Refining a Nanobody Against a Bacterial DUF503 Protein

The surface this nanobody covers on its target, a bacterial DUF503 domain-containing protein, is built mainly from strands that expose a phenylalanine and a valine among polar and charged neighbours. Loops and an acidic helix residue complete the site. Every structure and outcome described here is computed rather than measured.

The target sequence is: MVIGSQRVRLFIPHCNSLKEKRSVLRKTIHRLRTHYNCAVAEVDDQNLWQSAILAIVTVAANRPQVDSLLQTIMRDLETAADFQVVEEYLEYL

The starting nanobody is: EVQLQASGGGLVQAGGSLRLSCAASRSTLPILLMGWYRQAPGKQRELVASILLSGKTNYPDSVKGRFAISRDNAENTVYLQMNSLKPEDTAVYYCNTLLSNYRSFWGQGTQVTVSS

A model of the two together, with the target as the first chain:
Amino acid sequence: MVIGSQRVRLFIPHCNSLKEKRSVLRKTIHRLRTHYNCAVAEVDDQNLWQSAILAIVTVAANRPQVDSLLQTIMRDLETAADFQVVEEYLEYL
Amino acid sequence: EVQLQASGGGLVQAGGSLRLSCAASRSTLPILLMGWYRQAPGKQRELVASILLSGKTNYPDSVKGRFAISRDNAENTVYLQMNSLKPEDTAVYYCNTLLSNYRSFWGQGTQVTVSS
């Protein structure tokens, strides 16, 4: 059993308020939860308009399966129109 | 504070090429991300290309394979090579930077017009 924890920082260049940020993140978090076997939450930068840190957690039988899922999730995030992935940090638990 | 100076826009026929450049003023903080965005009249500003300090790039499908972004970290300058231009690429192109303190800055923009 392997647990993967992916932290990712998102840059939201067009966002001009915390309300706009919350709307972008709520939509994104909902989409990740419904499409993938993962738990997702905003875990830092709550007071910044154009920056958010998400944590994405999954579990699988082995590391290659965790890696495959997290790579797919990261590719999804990288193709989104509303933000850019600027930092990512992966650890296994 | 970072000031951005964009250049290289102009008028070109469909199928042609342009190279945009954007020079950032000196900053005491690393520039994590440099990017190009475009805005056509009546539309929202959209990402065209971005490049991280690591060199990792990102492109939307509409320009992938036609546009190439690069950065010169010594000169704090980002470039956009645009090939196989289409009338749909007509827009004002803006450069943007994100510093390590997570503040971002926009350039004034440069007009790109692609005639058919």

Residues are numbered sequentially along each chain, without an antibody scheme. At the start, binder Leu33, Leu52, Asn96 and Leu98 between them cover target Phe11 and Val86, while framework Tyr37 and Trp106 rest on target Pro13 and His14. Binder Lys56 forms salt bridges with target Glu78 and Glu88. Each candidate is made from, and compared with, the best design so far, called the reference.

Under L52M, predicted binding to the target is worse. Methionine in CDR2 touches target Val86 as leucine does, but binder Lys56 loses target Glu88, Asn58 loses the Glu78 backbone, and Asn96 leaves Phe11. The longer, more flexible side chain may disturb the seating of the binder.

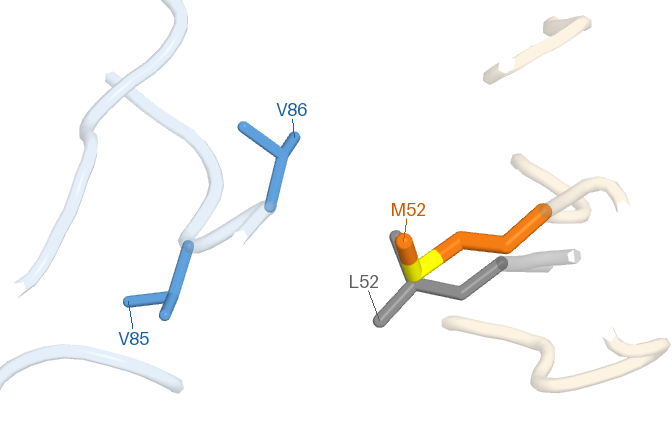
The L52M edit beside target Val85 and Val86, with the old side chain in gray, the new one in orange and target residues in blue. Here and below, any dashes link polar atoms that lie close in one sampled model; some don't hold up in repeat predictions, and the text doesn't count them.

The N58D candidate is expected to associate far less readily than the reference. Binder Asn58, in CDR2, hydrogen bonds to target Gln84 and the backbone of Glu78, whereas aspartate yields no reliable bound arrangement. A likely reason is that it removes a hydrogen bond donor and puts negative charge near an acidic residue.

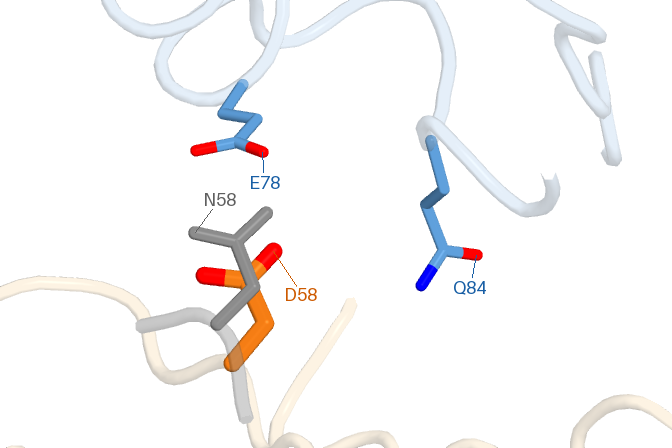
The N58D edit with target Glu78 and Gln84.

If N58A is made, the binder is predicted to bind worse. Alanine gives up both hydrogen bonds and keeps no lasting contact with the target. The penalty is smaller than with aspartate, suggesting that losing the bonds is one cost and adding the charge another.

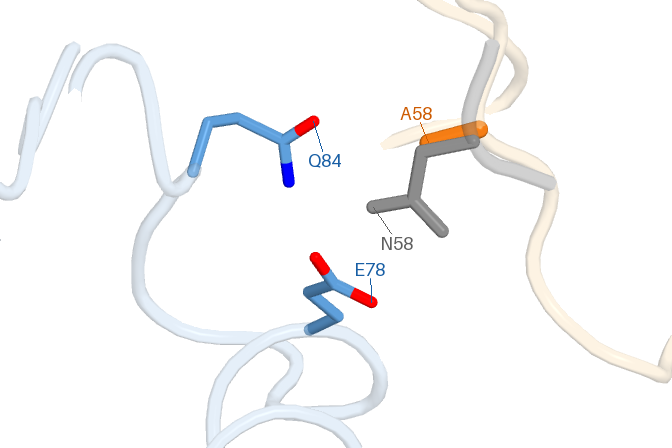
The N58A edit with target Glu78 and Gln84.

When it comes to S104R, modelled binding gets far worse. Binder Ser104, in CDR3, lies against target Phe11 and hydrogen bonds to Gln50. With arginine the nanobody cannot be placed with any certainty, perhaps because so long a side chain has no room here.

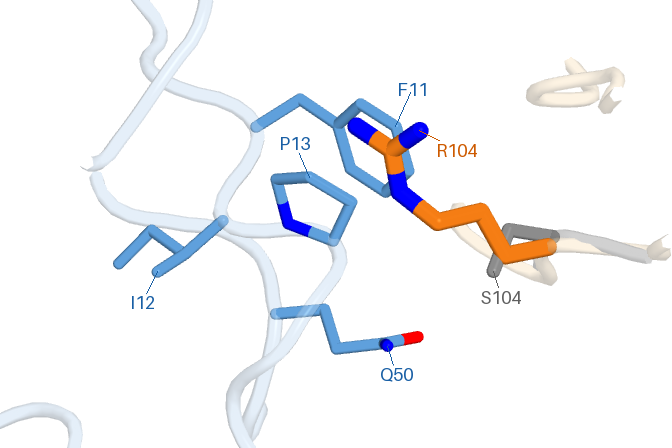
The S104R variant laid onto the reference pose, near target Phe11, Ile12, Pro13 and Gln50.

Under L52P + N58S, computed binding is far worse. No dependable complex remains to show the former contacts with target Val86, Glu78 and Gln84. Proline may distort the CDR2 backbone and serine may be too short to replace asparagine, but their effects cannot be separated.

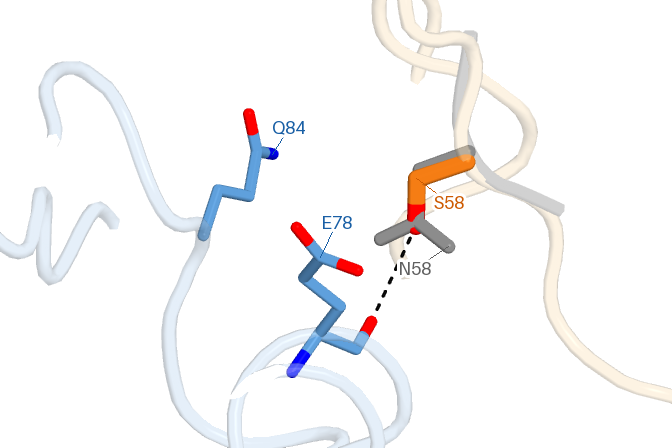
The N58S edit of this pair, with target Glu78 and Gln84.

The S104T candidate is predicted to associate far less readily than the reference. Threonine retains the hydroxyl that serine can offer target Gln50, yet no convincing binding geometry emerges. Since it adds only a methyl group, crowding beside target Phe11 is a plausible cause.

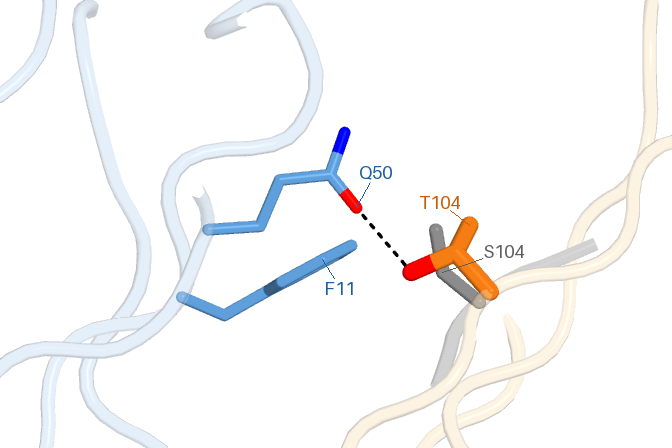
The S104T edit with target Phe11 and Gln50.

If S104G is made, the binder is expected to bind better. Glycine gives up the contact with target Phe11 but bonds to Gln50 through its backbone. Binder Tyr102 trades packing against target Glu87 for Leu48 and Ser51, and binder Trp106 gains a hydrogen bond to the backbone of target Pro13. Removing the side chain probably lets CDR3 settle more closely, which fits the results for arginine and threonine. This candidate becomes the reference.

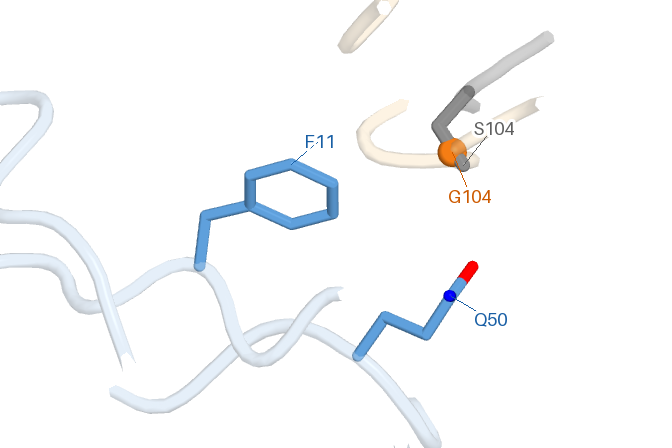
The S104G edit with target Phe11 and Gln50.

With N58I + L98V, predicted binding gets worse. Isoleucine touches target Glu78 without asparagine's hydrogen bonds, while valine in CDR3 still meets target Phe11 and Val86. The nanobody shifts: its Leu33 moves from target Phe11 and Gln84 to Val86, and its Tyr37 leaves Pro13 and bonds to Gln84. Either edit could be responsible.

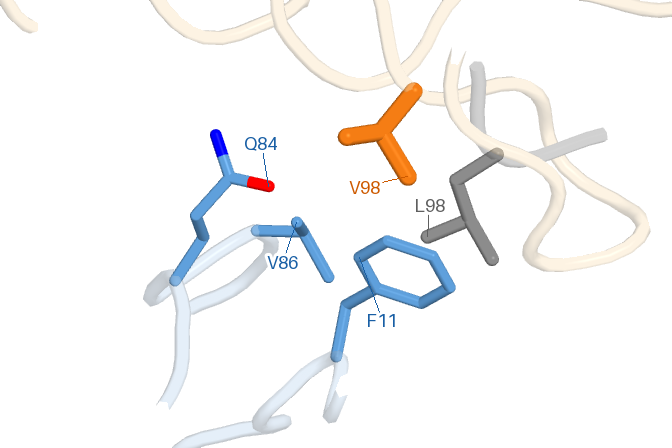
The L98V edit of this pair, with target Phe11, Gln84 and Val86.

Under N58P, modelled binding is worse. Proline also exchanges the hydrogen bonds for simple contact with target Glu78. Binder Tyr37 gains target Gln84 and Leu47 gains Ala81, but Asn96 loses Phe11 and Trp106 loses its bond to Pro13. The new contacts apparently do not make up for the old.

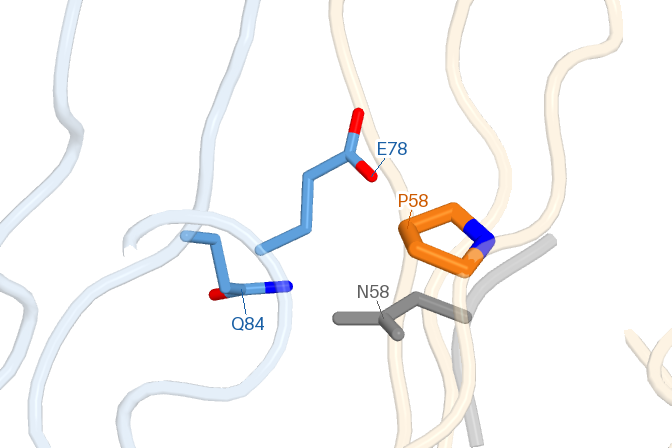
The N58P edit with target Glu78 and Gln84.

The L33G + L98Y candidate is expected to associate far less readily than the reference. Both binder leucines normally touch target Phe11, with Leu33 in CDR1 also reaching Gln84 and Leu98 reaching Val86. The edited nanobody finds no well-defined position. Glycine may leave a cavity, or tyrosine may bury an unpartnered hydroxyl.

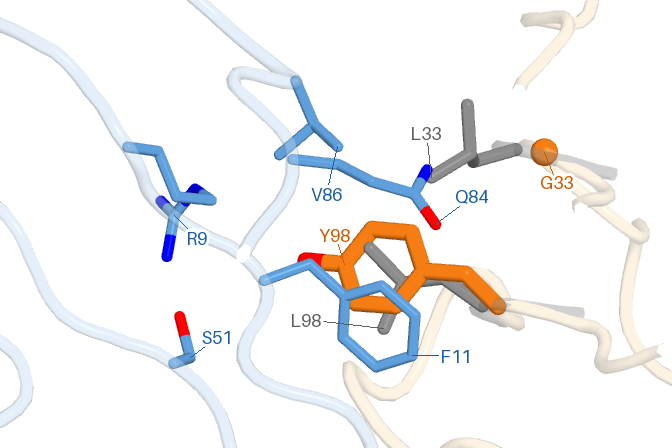
The L33G + L98Y edits with target Arg9, Phe11, Ser51, Gln84 and Val86.

If N96V + L98R is made, the binder is predicted to bind far worse. Both original side chains lie against target Phe11, and their replacement leaves no trustworthy complex. Burying arginine's charge on a hydrophobic patch would be costly, although the valine may contribute too.

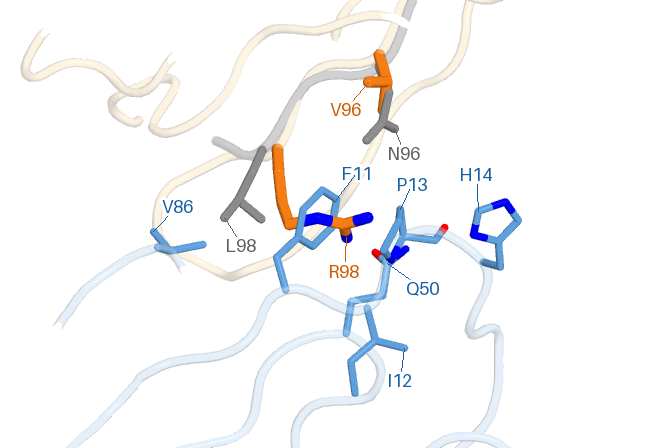
The N96V + L98R variant laid onto the reference pose, near target Phe11, Pro13, His14, Gln50 and Val86.

When it comes to L98F + R103L, computed binding gets better. Phenylalanine covers target Phe11 and Val86 as leucine does, and binder residue 103 only grazes target Gln50 before and after. A broader, nonpolar ring could fill the patch more fully, though this pair does not isolate its effect. Both edits join S104G in the reference.

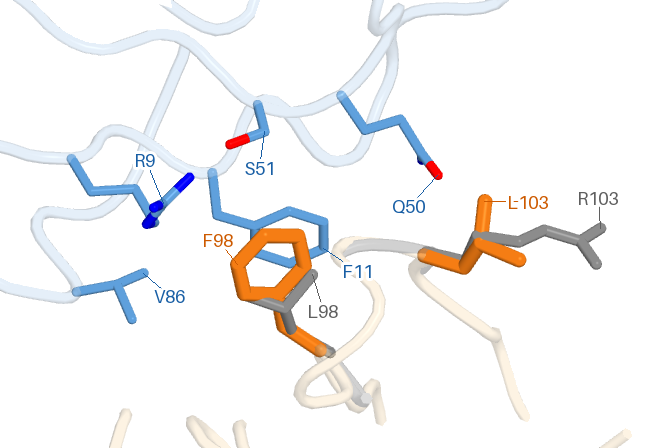
The L98F + R103L edits with target Arg9, Phe11, Gln50, Ser51 and Val86.

Under L53S + F98L, predicted binding is far worse. Binder residue 53 has no persistent target contact in either form, and the restored Leu98 still meets target Phe11 and Val86, so the contacts alone do not explain the drop. Loss of the ring may matter, as may an indirect effect of serine on CDR2.

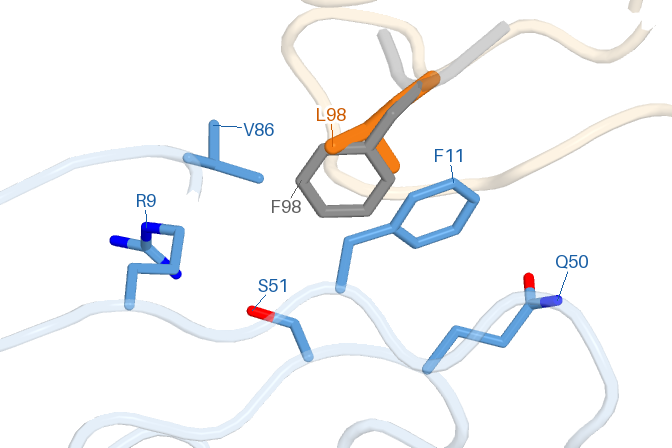
The F98L edit of this pair, with target Arg9, Phe11, Gln50, Ser51 and Val86.

The F98L + G104S candidate is modelled as associating far less readily than the reference. Leucine keeps target Phe11 and Val86, and serine resumes its contacts with Phe11 and Gln50. Binder Tyr102 gains a bond to target Glu87 but leaves Leu48 and Ser51, while binder Leu32 loses Val86. Only R103L distinguishes this candidate from the start, so that edit alone appears unable to sustain the gains.

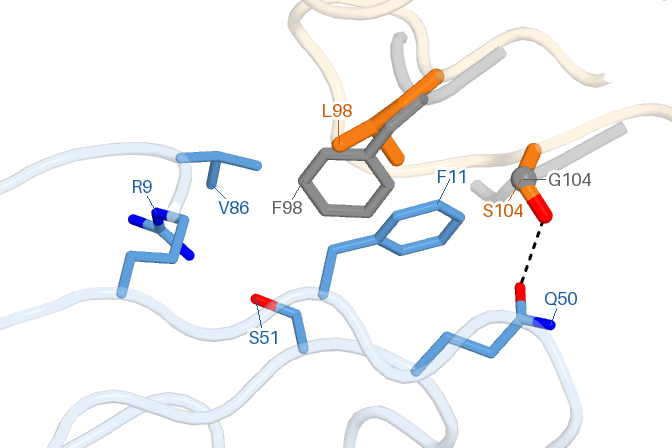
The F98L + G104S edits with target Arg9, Phe11, Gln50, Ser51 and Val86.

If Y102M is made, the binder is expected to bind about equally well. Methionine loses tyrosine's hydrogen bond to target Arg9 but still lies against Arg9, Leu48 and Ser51. Packing therefore seems to matter more here than the bond. The reference keeps its tyrosine.

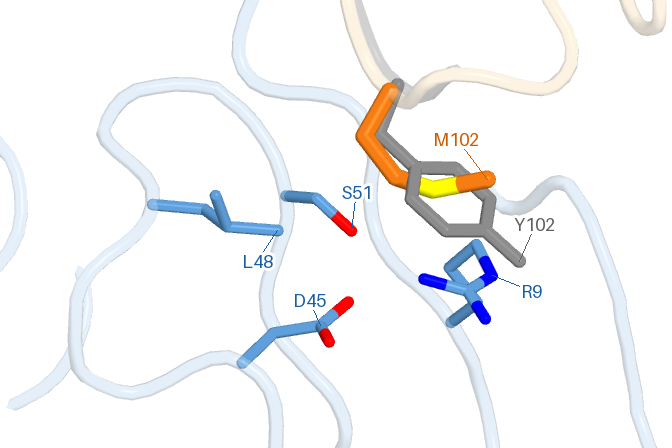
The Y102M edit with target Arg9, Asp45, Leu48 and Ser51.

With S50G + Y102W, predicted binding gets far worse. Glycine in CDR2 loses serine's hydrogen bond to target Gln84 and scarcely reaches it, although binder Tyr37 picks up a bond there. Tryptophan stays against target Arg9 and Leu48 but loses the Arg9 bond and the Ser51 contact. The missing serine hydroxyl, the bulkier ring or both could be at fault.

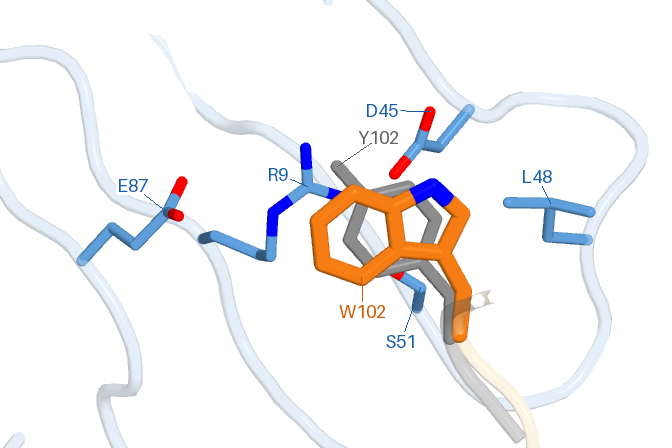
The Y102W edit of this pair, with target Arg9, Asp45, Leu48, Ser51 and Glu87.

Under N58D, now made in the current reference, computed binding is again far worse. Asparagine here bonds to the backbone of target Glu78, and aspartate once more leaves the complex without a reliable arrangement. The CDR3 edits do not appear to offset an acid at this position.

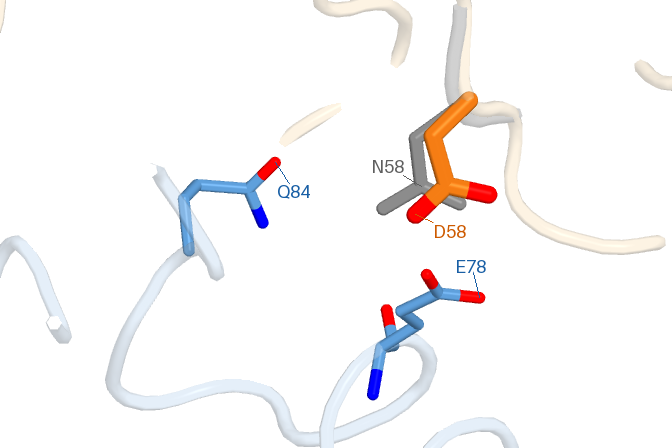
The N58D variant laid onto the reference pose, near target Glu78 and Gln84.

The best design overall carries L98F + R103L + S104G. It is predicted to bind far better than the starting nanobody, with moderate confidence in the modelled interface.

Its sequence is: EVQLQASGGGLVQAGGSLRLSCAASRSTLPILLMGWYRQAPGKQRELVASILLSGKTNYPDSVKGRFAISRDNAENTVYLQMNSLKPEDTAVYYCNTFLSNYLGFWGQGTQVTVSS

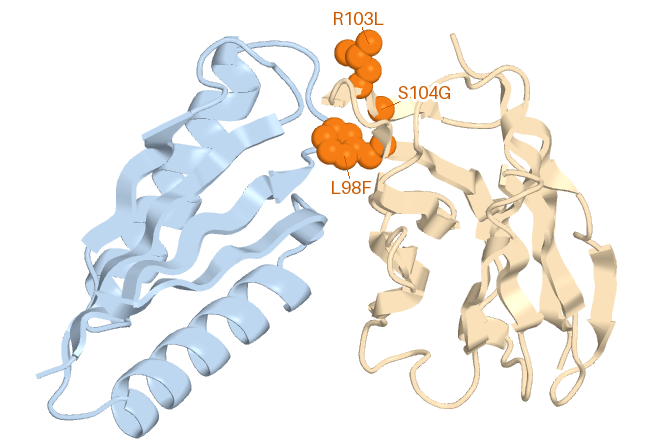
The whole final complex, with the target in pale blue, the binder in pale orange and the side chains that differ from the start as orange spheres.

For this target, the predictions favor nonpolar cover over Phe11 and Val86. The best design supplies it with binder Phe98, supported on Val86 by Leu32 and Leu52. In CDR3 they also favor glycine at 104, bonding through its backbone to target Gln50, and tyrosine or methionine at 102, lying against target Arg9, Leu48 and Ser51.

Around this centre, the favored binder keeps the neutral amide of Asn58 for the backbone of target Glu78, the hydroxyl of Ser50 for Gln84, and the positive charge of Lys56 for Glu78 and Glu88. Its aromatic Tyr37 and Trp106 cover target Pro13 and His14. The predictions argue against replacing binder Asn58, especially with an acid, against enlarging residue 104, and against methionine at 52. Less certainly, because the evidence comes from paired edits, they discourage charge or a hydroxyl at 98, proline at 52, tryptophan at 102 and glycine at 33 or 50.